# Reading a nanobody interface with a DUF2188 protein

The starting design is a nanobody that sits against a DUF2188 domain-containing protein from Pseudomonadota, holding mostly loop residues with its CDR2 and CDR3.

Target sequence: MSKELPKDPENEGWVLGWGVVRNAPWSFIGIYQSEDEAKSAANNAGEGYLVHHGSHKPGTDDFVWTS

Starting nanobody: QVQLVESGGGLVQPGGSLRLSCAASGFTFDDDSFHAMGWFRQAPGQGLEAVAAIFLRSGYTYYADSVKGRFTISRDNSKNTLYLQMNSLRAEDTAVYYCAASTYSNRGLTGGYDYWGQGTLVTVSS

A model of the two together, with the target as the first chain:
Amino acid sequence: MSKELPKDPENEGWVLGWGVVRNAPWSFIGIYQSEDEAKSAANNAGEGYLVHHGSHKPGTDDFVWTS
Amino acid sequence: QVQLVESGGGLVQPGGSLRLSCAASGFTFDDDSFHAMGWFRQAPGQGLEAVAAIFLRSGYTYYADSVKGRFTISRDNSKNTLYLQMNSLRAEDTAVYYCAASTYSNRGLTGGYDYWGQGTLVTVSS
Repeated sequence: MSKELPKDPENEGWVLGWGVVRNAPWSFIGIYQSEDEAKSAANNAGEGYLVHHGSHKPGTDDFVWTS
Repeated sequence: QVQLVESGGGLVQPGGSLRLSCAASGFTFDDDSFHAMGWFRQAPGQGLEAVAAIFLRSGYTYYADSVKGRFTISRDNSKNTLYLQMNSLRAEDTAVYYCAASTYSNRGLTGGYDYWGQGTLVTVSS
């Protein structure tokens, strides 16, 4: 059973979590409830993937963070 | 050459409104090389504070807690201009406001801005 990510209260239709992304070229692997899950996914995805806490719009490859 | 020029600052009473404009040149808001734009402010004796930002590709917006519900960031692509609508102004909003743009592809909204305007002063006082 998968758990739902919290809604982003400031941007309708976005969800909050730990995203796994690569900047060049842009690639979004997924968004996870915990940093540890995201780090595991980043390791499996290969070189250049990083983990950030941020916001994701389901159905797209968009992911945004503030820090 | 990229330039950002702010305007619309001035003296306003508490509870009043102002709209800041940031005219951009040297790039367009649909340019794939530019990812975010934002408004920052610096009050006398204080550090620089991120006020509001927008991701140009997605339209995702950020607001500092101190301005939520009072300030609105927006843009008009046909005029290549970023706006900050400031309502319900308070004395603590007094600052120099800077427009900024980022070419960084890391999609962070509060850091990594590499182009800056010269600022426009907003003074909120009775």

All structures and binding changes described here are computed predictions, and none is measured. Residues are numbered sequentially along each chain, without an antibody numbering scheme.

In CDR2, Tyr60 hydrogen-bonds to target Asp8 and nestles among target Asn11, Trp14, Ser55 and Val64. CDR3 runs along target Trp65 and Thr66, while framework Lys68 forms a salt bridge with target Glu10. Each mutant is built on and compared with the reference, the best design so far, which is initially this one.

## CDR2 and CDR3 around the target's tryptophans

Q: What happens with S58L and T61I together in CDR2?

A: The pair is predicted to be neutral. Leu58 keeps the serine's contact with target Trp14 and also reaches target Asp62. Position 61 bonds to target Asn11 through its backbone, which isoleucine can do just as threonine does.

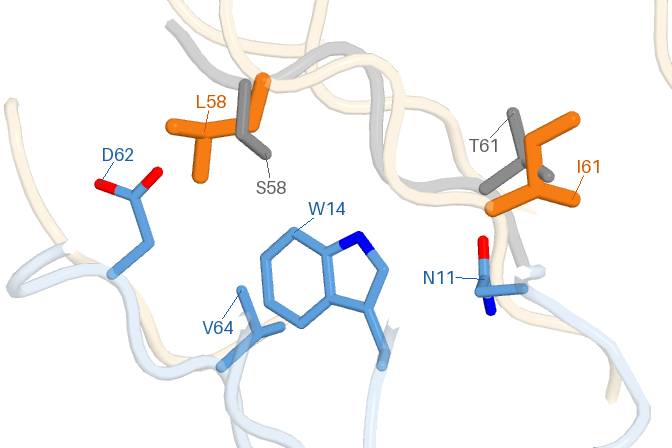
S58L and T61I near target Asn11, Trp14, Asp62 and Val64, with old side chains gray, new ones orange and target residues blue. These views use one predicted model apiece and draw its polar contacts as dashes; some don't hold up in repeat predictions, and the text doesn't count them.

Q: How about Y60P in CDR2 with N106S in CDR3?

A: This mutant is expected to reduce affinity. It removes the tyrosine's ring and hydroxyl, along with an asparagine that lies against target Trp65. No reliable binding pose emerges, and the two effects cannot be separated.

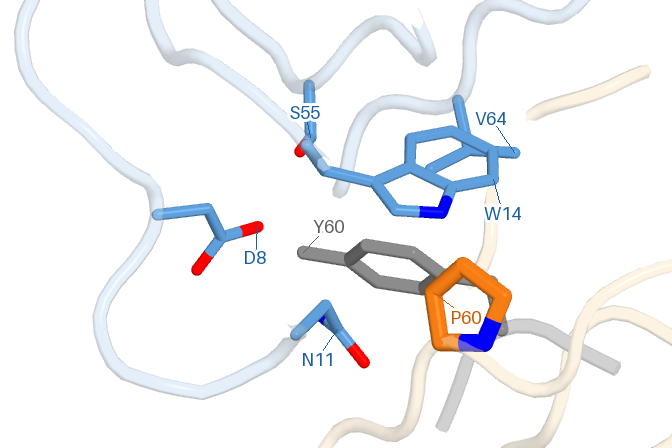
Y60P beside target Asp8, Asn11, Trp14, Ser55 and Val64.

Q: Does L109F, an aromatic replacement in CDR3, matter?

A: Predicted affinity stays about the same. Both residues make a main-chain hydrogen bond with target Trp65, an interaction that needs no particular side chain.

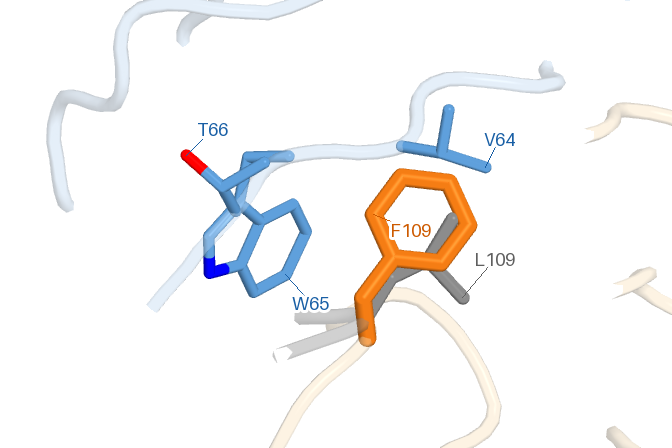
L109F alongside target Val64, Trp65 and Thr66.

Q: What does Y60L do in CDR2?

A: It is predicted to be deleterious. Leucine is hydrophobic, but has neither a flat ring to lay against target Trp14 nor a hydroxyl for target Asp8. That explanation is an inference, since the mutant's pose is uncertain.

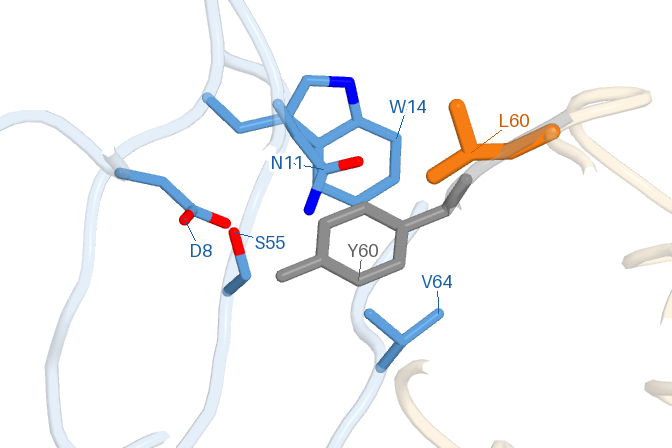
Y60L among target Asp8, Asn11, Trp14, Ser55 and Val64.

Q: And R107K with L109R in CDR3?

A: Affinity is expected to fall. In the reference, Arg107 rests on target Trp65 and Leu109 pairs with its backbone. The mutant shortens one basic side chain and adds another, but cannot be placed with confidence, so the cause stays open.

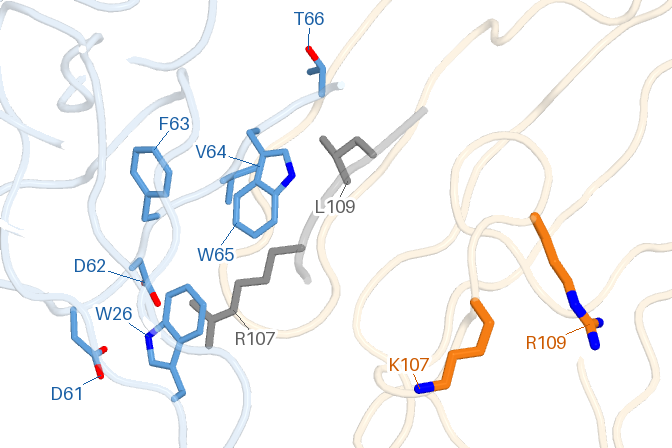
R107K and L109R laid onto the earlier pose, near target Trp26 and Asp61 through Thr66.

Q: Suppose CDR2 takes an acid, Y60D?

A: The prediction is strongly deleterious. There is no dependable pose to inspect, but aspartate gives up the ring and would bring a negative charge toward target Asp8, where tyrosine offers a hydrogen bond.

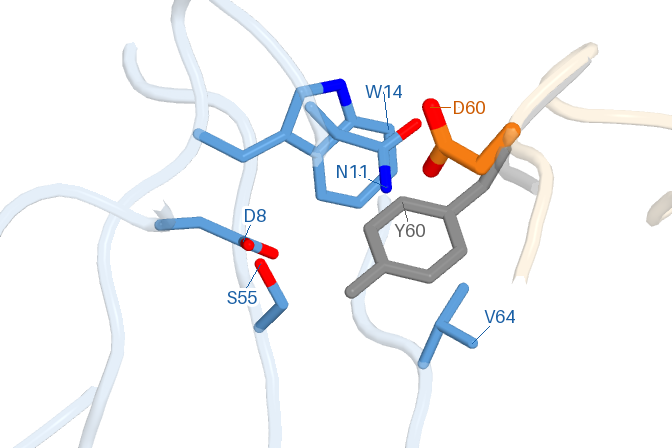
Y60D laid onto the earlier pose, with target Asp8, Asn11, Trp14, Ser55 and Val64.

Q: What if S58G removes a CDR2 side chain altogether?

A: This is expected to enhance affinity greatly, and the mutant becomes the reference. Ser58 leans on target Trp14, whereas Gly58 makes no lasting contact. Binder Phe55 now reaches target Trp14 and Asp62, and binder Arg107 reaches target Val64. Glycine may provide room or backbone freedom that lets other residues settle closer, which leucine would not.

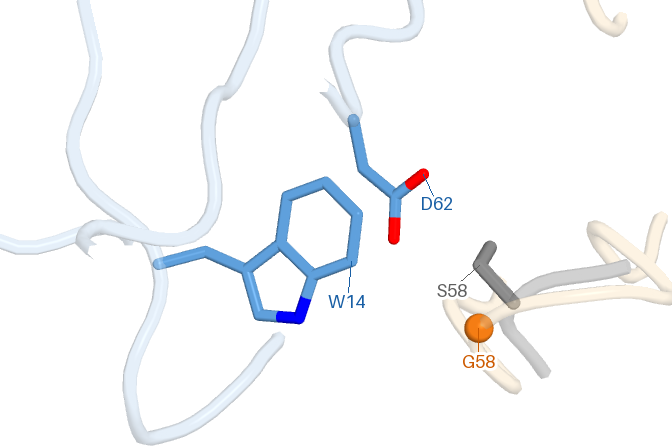
S58G next to target Trp14 and Asp62.

Q: With Gly58 in place, how does Y60L fare?

A: It is predicted to be strongly deleterious. Tyr60 still bonds to target Asp8 and touches the same neighbors in this reference, and the leucine mutant again lacks a trustworthy pose. Gly58 apparently does not make the tyrosine dispensable.

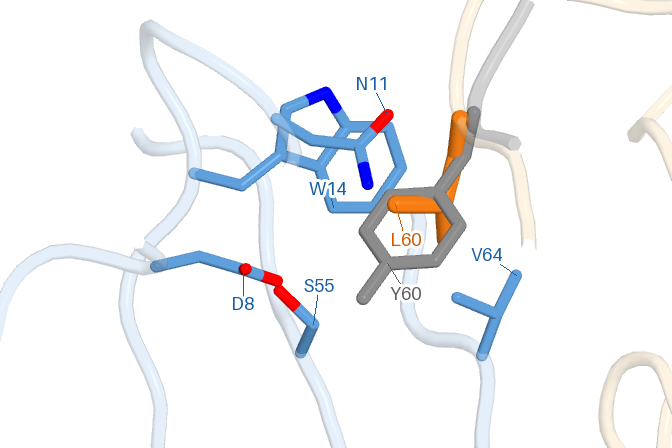
Y60L laid onto the earlier pose, near target Asp8, Asn11, Trp14, Ser55 and Val64.

## CDR3 and the target's C-terminal stretch

Q: What follows from N106R with L109V?

A: A large reduction in affinity is expected. Arg106 still touches target Trp65, and Val109 keeps the leucine's contact with target Val64 and its backbone bond to Trp65, so local contacts explain little. Farther away, binder Tyr60 loses its hold on target Asp8. This may matter, but cannot be assigned to either replacement.

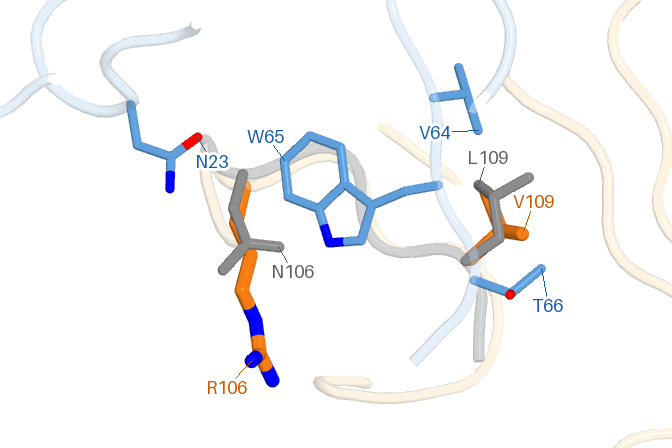
N106R and L109V with target Asn23, Val64, Trp65 and Thr66.

Q: How does the loop respond to G108D?

A: The replacement is predicted to be beneficial and joins Gly58 in the reference. Glycine only grazes target Trp65. Aspartate lies against target Trp65 and Thr66 and hydrogen-bonds to target Ser67, including its backbone. A short carboxylate seems well suited to the hydrogen-bond donors there.

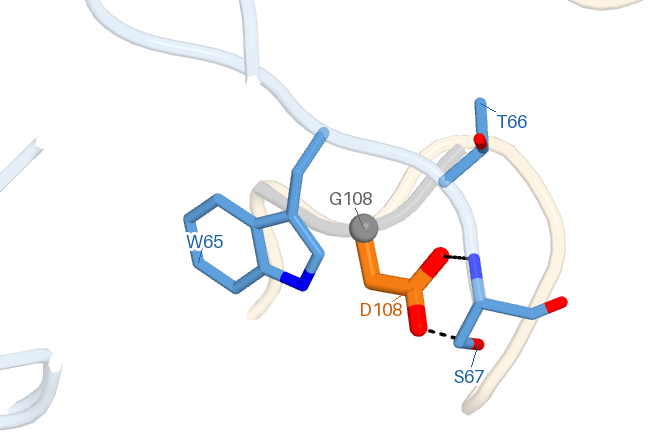
G108D beside target Trp65, Thr66 and Ser67.

Q: What about Y104P, earlier in the same loop?

A: The predicted effect is neutral, so the reference keeps its tyrosine. Neither residue touches the target consistently, which may be why such different side chains are interchangeable here.

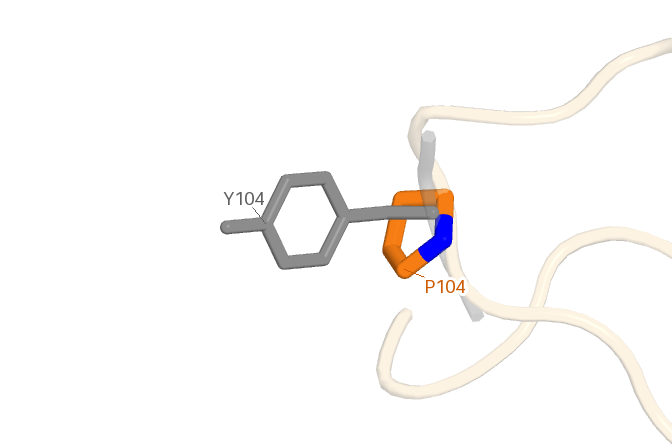
Y104P, with no target residue close enough to be drawn.

## Both loops across the binding face

Q: What do Y60W and Y62R do together in CDR2?

A: They are expected to reduce affinity sharply. Trp60 preserves the hydrogen bond to target Asp8 and most of the tyrosine's packing. Binder Tyr62 rests on target Thr66, whereas Arg62 only skims that residue and target Glu10. Binder Lys68 also loses packing with Glu10, and binder Thr110 loses a bond to the backbone of target Ser67. The bulkier ring, the new charge or both could be responsible.

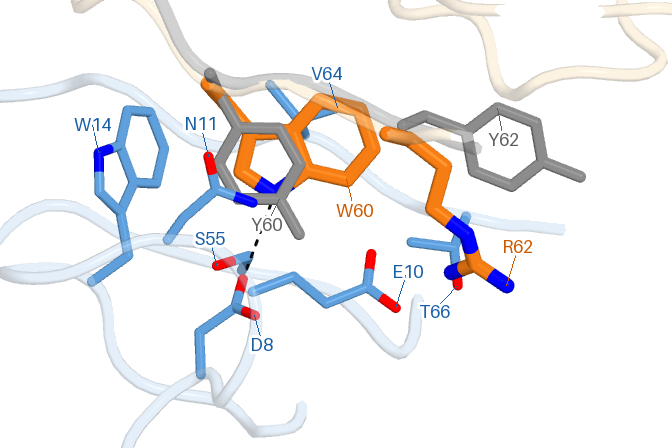
Y60W and Y62R amid target residues including Asp8, Glu10, Trp14 and Thr66.

Q: And F55I in CDR2, combined with Y104P in CDR3?

A: This pair is predicted to be beneficial, and both replacements enter the reference. Ile55 retains the phenylalanine's contacts with target Trp14 and Val64 but leaves target Asp62, which gains a hydrogen bond from His35 in CDR1. Pro104 just brushes target Trp26. Meanwhile, binder Arg57 loses salt bridges to target Asp61 and Asp62, and binder Tyr60 loses packing with target Asp8 while keeping its hydrogen bond.

Because Y104P alone is predicted to be neutral, F55I probably drives the gain, though the two may cooperate. A smaller hydrophobic side chain may cover the nonpolar patch while freeing Asp62 for the histidine.

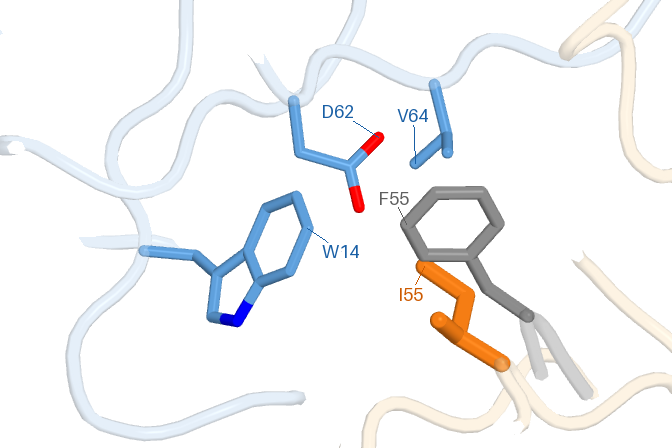
F55I near target Trp14, Asp62 and Val64.

Q: What is the effect of N106K in CDR3?

A: Lower affinity is predicted. Asn106 lightly touches target Asn23 and Trp65, while lysine finds no stable partner. Such faint contacts offer only a partial explanation.

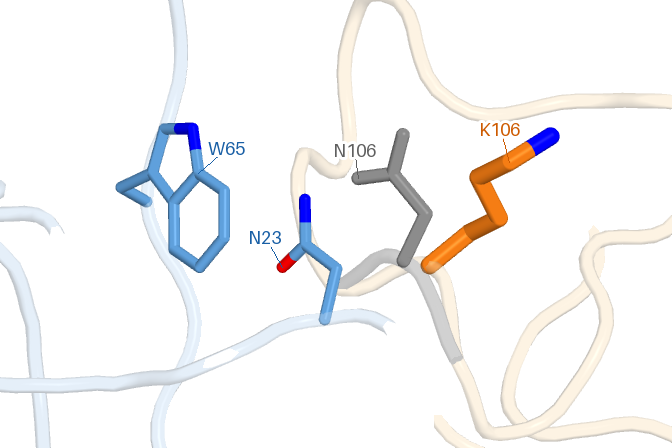
N106K with target Asn23 and Trp65.

Q: How does Y60T, which keeps a hydroxyl in CDR2, compare?

A: It is predicted to be highly deleterious. Threonine touches target Asn11 and hydrogen-bonds to target Trp14, but no longer reaches target Asp8, Ser55 or Val64. Binder Thr61 also loses its backbone bond to Asn11. A hydroxyl seems insufficient without the ring's reach and surface.

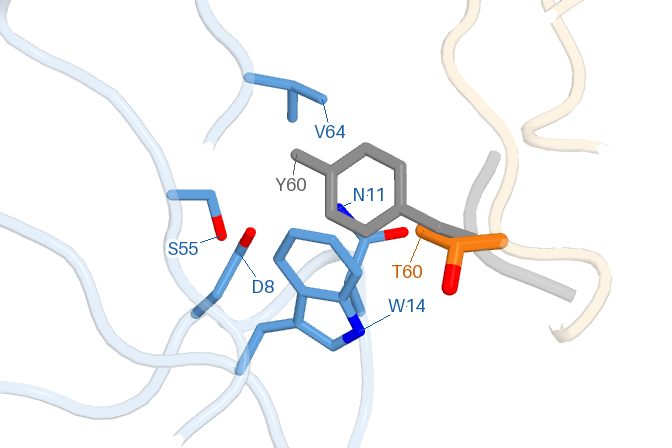
Y60T among target Asp8, Asn11, Trp14, Ser55 and Val64.

Q: What happens with P104I in CDR3?

A: This replacement is expected to reduce affinity. Both residues make only glancing contact with target Trp26, but the bond between binder His35 and target Asp62 disappears. In this reference, proline may support a loop shape that permits that bond.

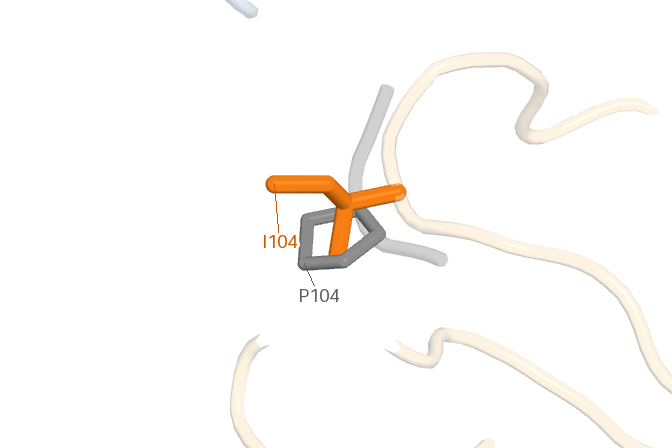
P104I, with no target residue near enough to be shown.

## The interface as a whole

The best design carries F55I, S58G, Y104P and G108D. Its interface is confidently modelled, and it is predicted to bind far better than the start.

Final nanobody: QVQLVESGGGLVQPGGSLRLSCAASGFTFDDDSFHAMGWFRQAPGQGLEAVAAIILRGGYTYYADSVKGRFTISRDNSKNTLYLQMNSLRAEDTAVYYCAASTPSNRDLTGGYDYWGQGTLVTVSS

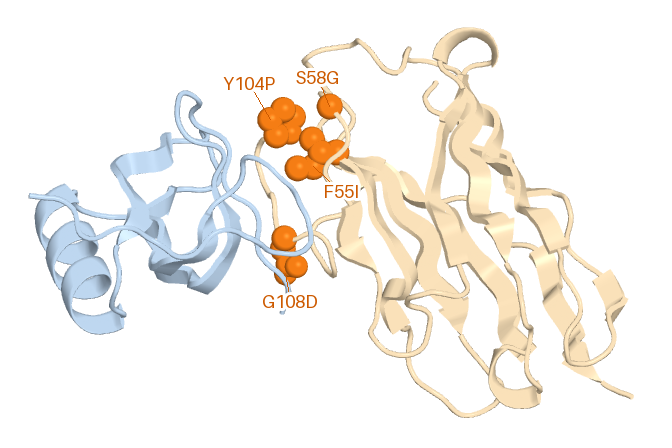
The final complex, with the target pale blue, the binder pale orange and side chains that differ from the start as orange spheres.

In CDR2, the predictions favor tyrosine at binder position 60, bonding to target Asp8 while covering target Trp14 and Val64. Nearby they prefer a compact hydrophobic isoleucine at 55 and glycine at 58. Binder Tyr62 on target Thr66, binder Lys68 at target Glu10 and binder His35 at target Asp62 complete this side.

In CDR3, they favor backbone pairing of Arg107 and Leu109 with target Trp65, with the arginine also forming a salt bridge to target Asp62. Binder Asp108 and Thr110 supply short polar side chains for target Ser67. Position 109 tolerates phenylalanine, and proline is preferred to isoleucine at 104.

The predictions disfavor small, aliphatic or acidic residues at binder position 60, and lysine at 106. Mutants that add arginine at 62, 106 or 109 also fare poorly, although each carries a second replacement that may share the blame.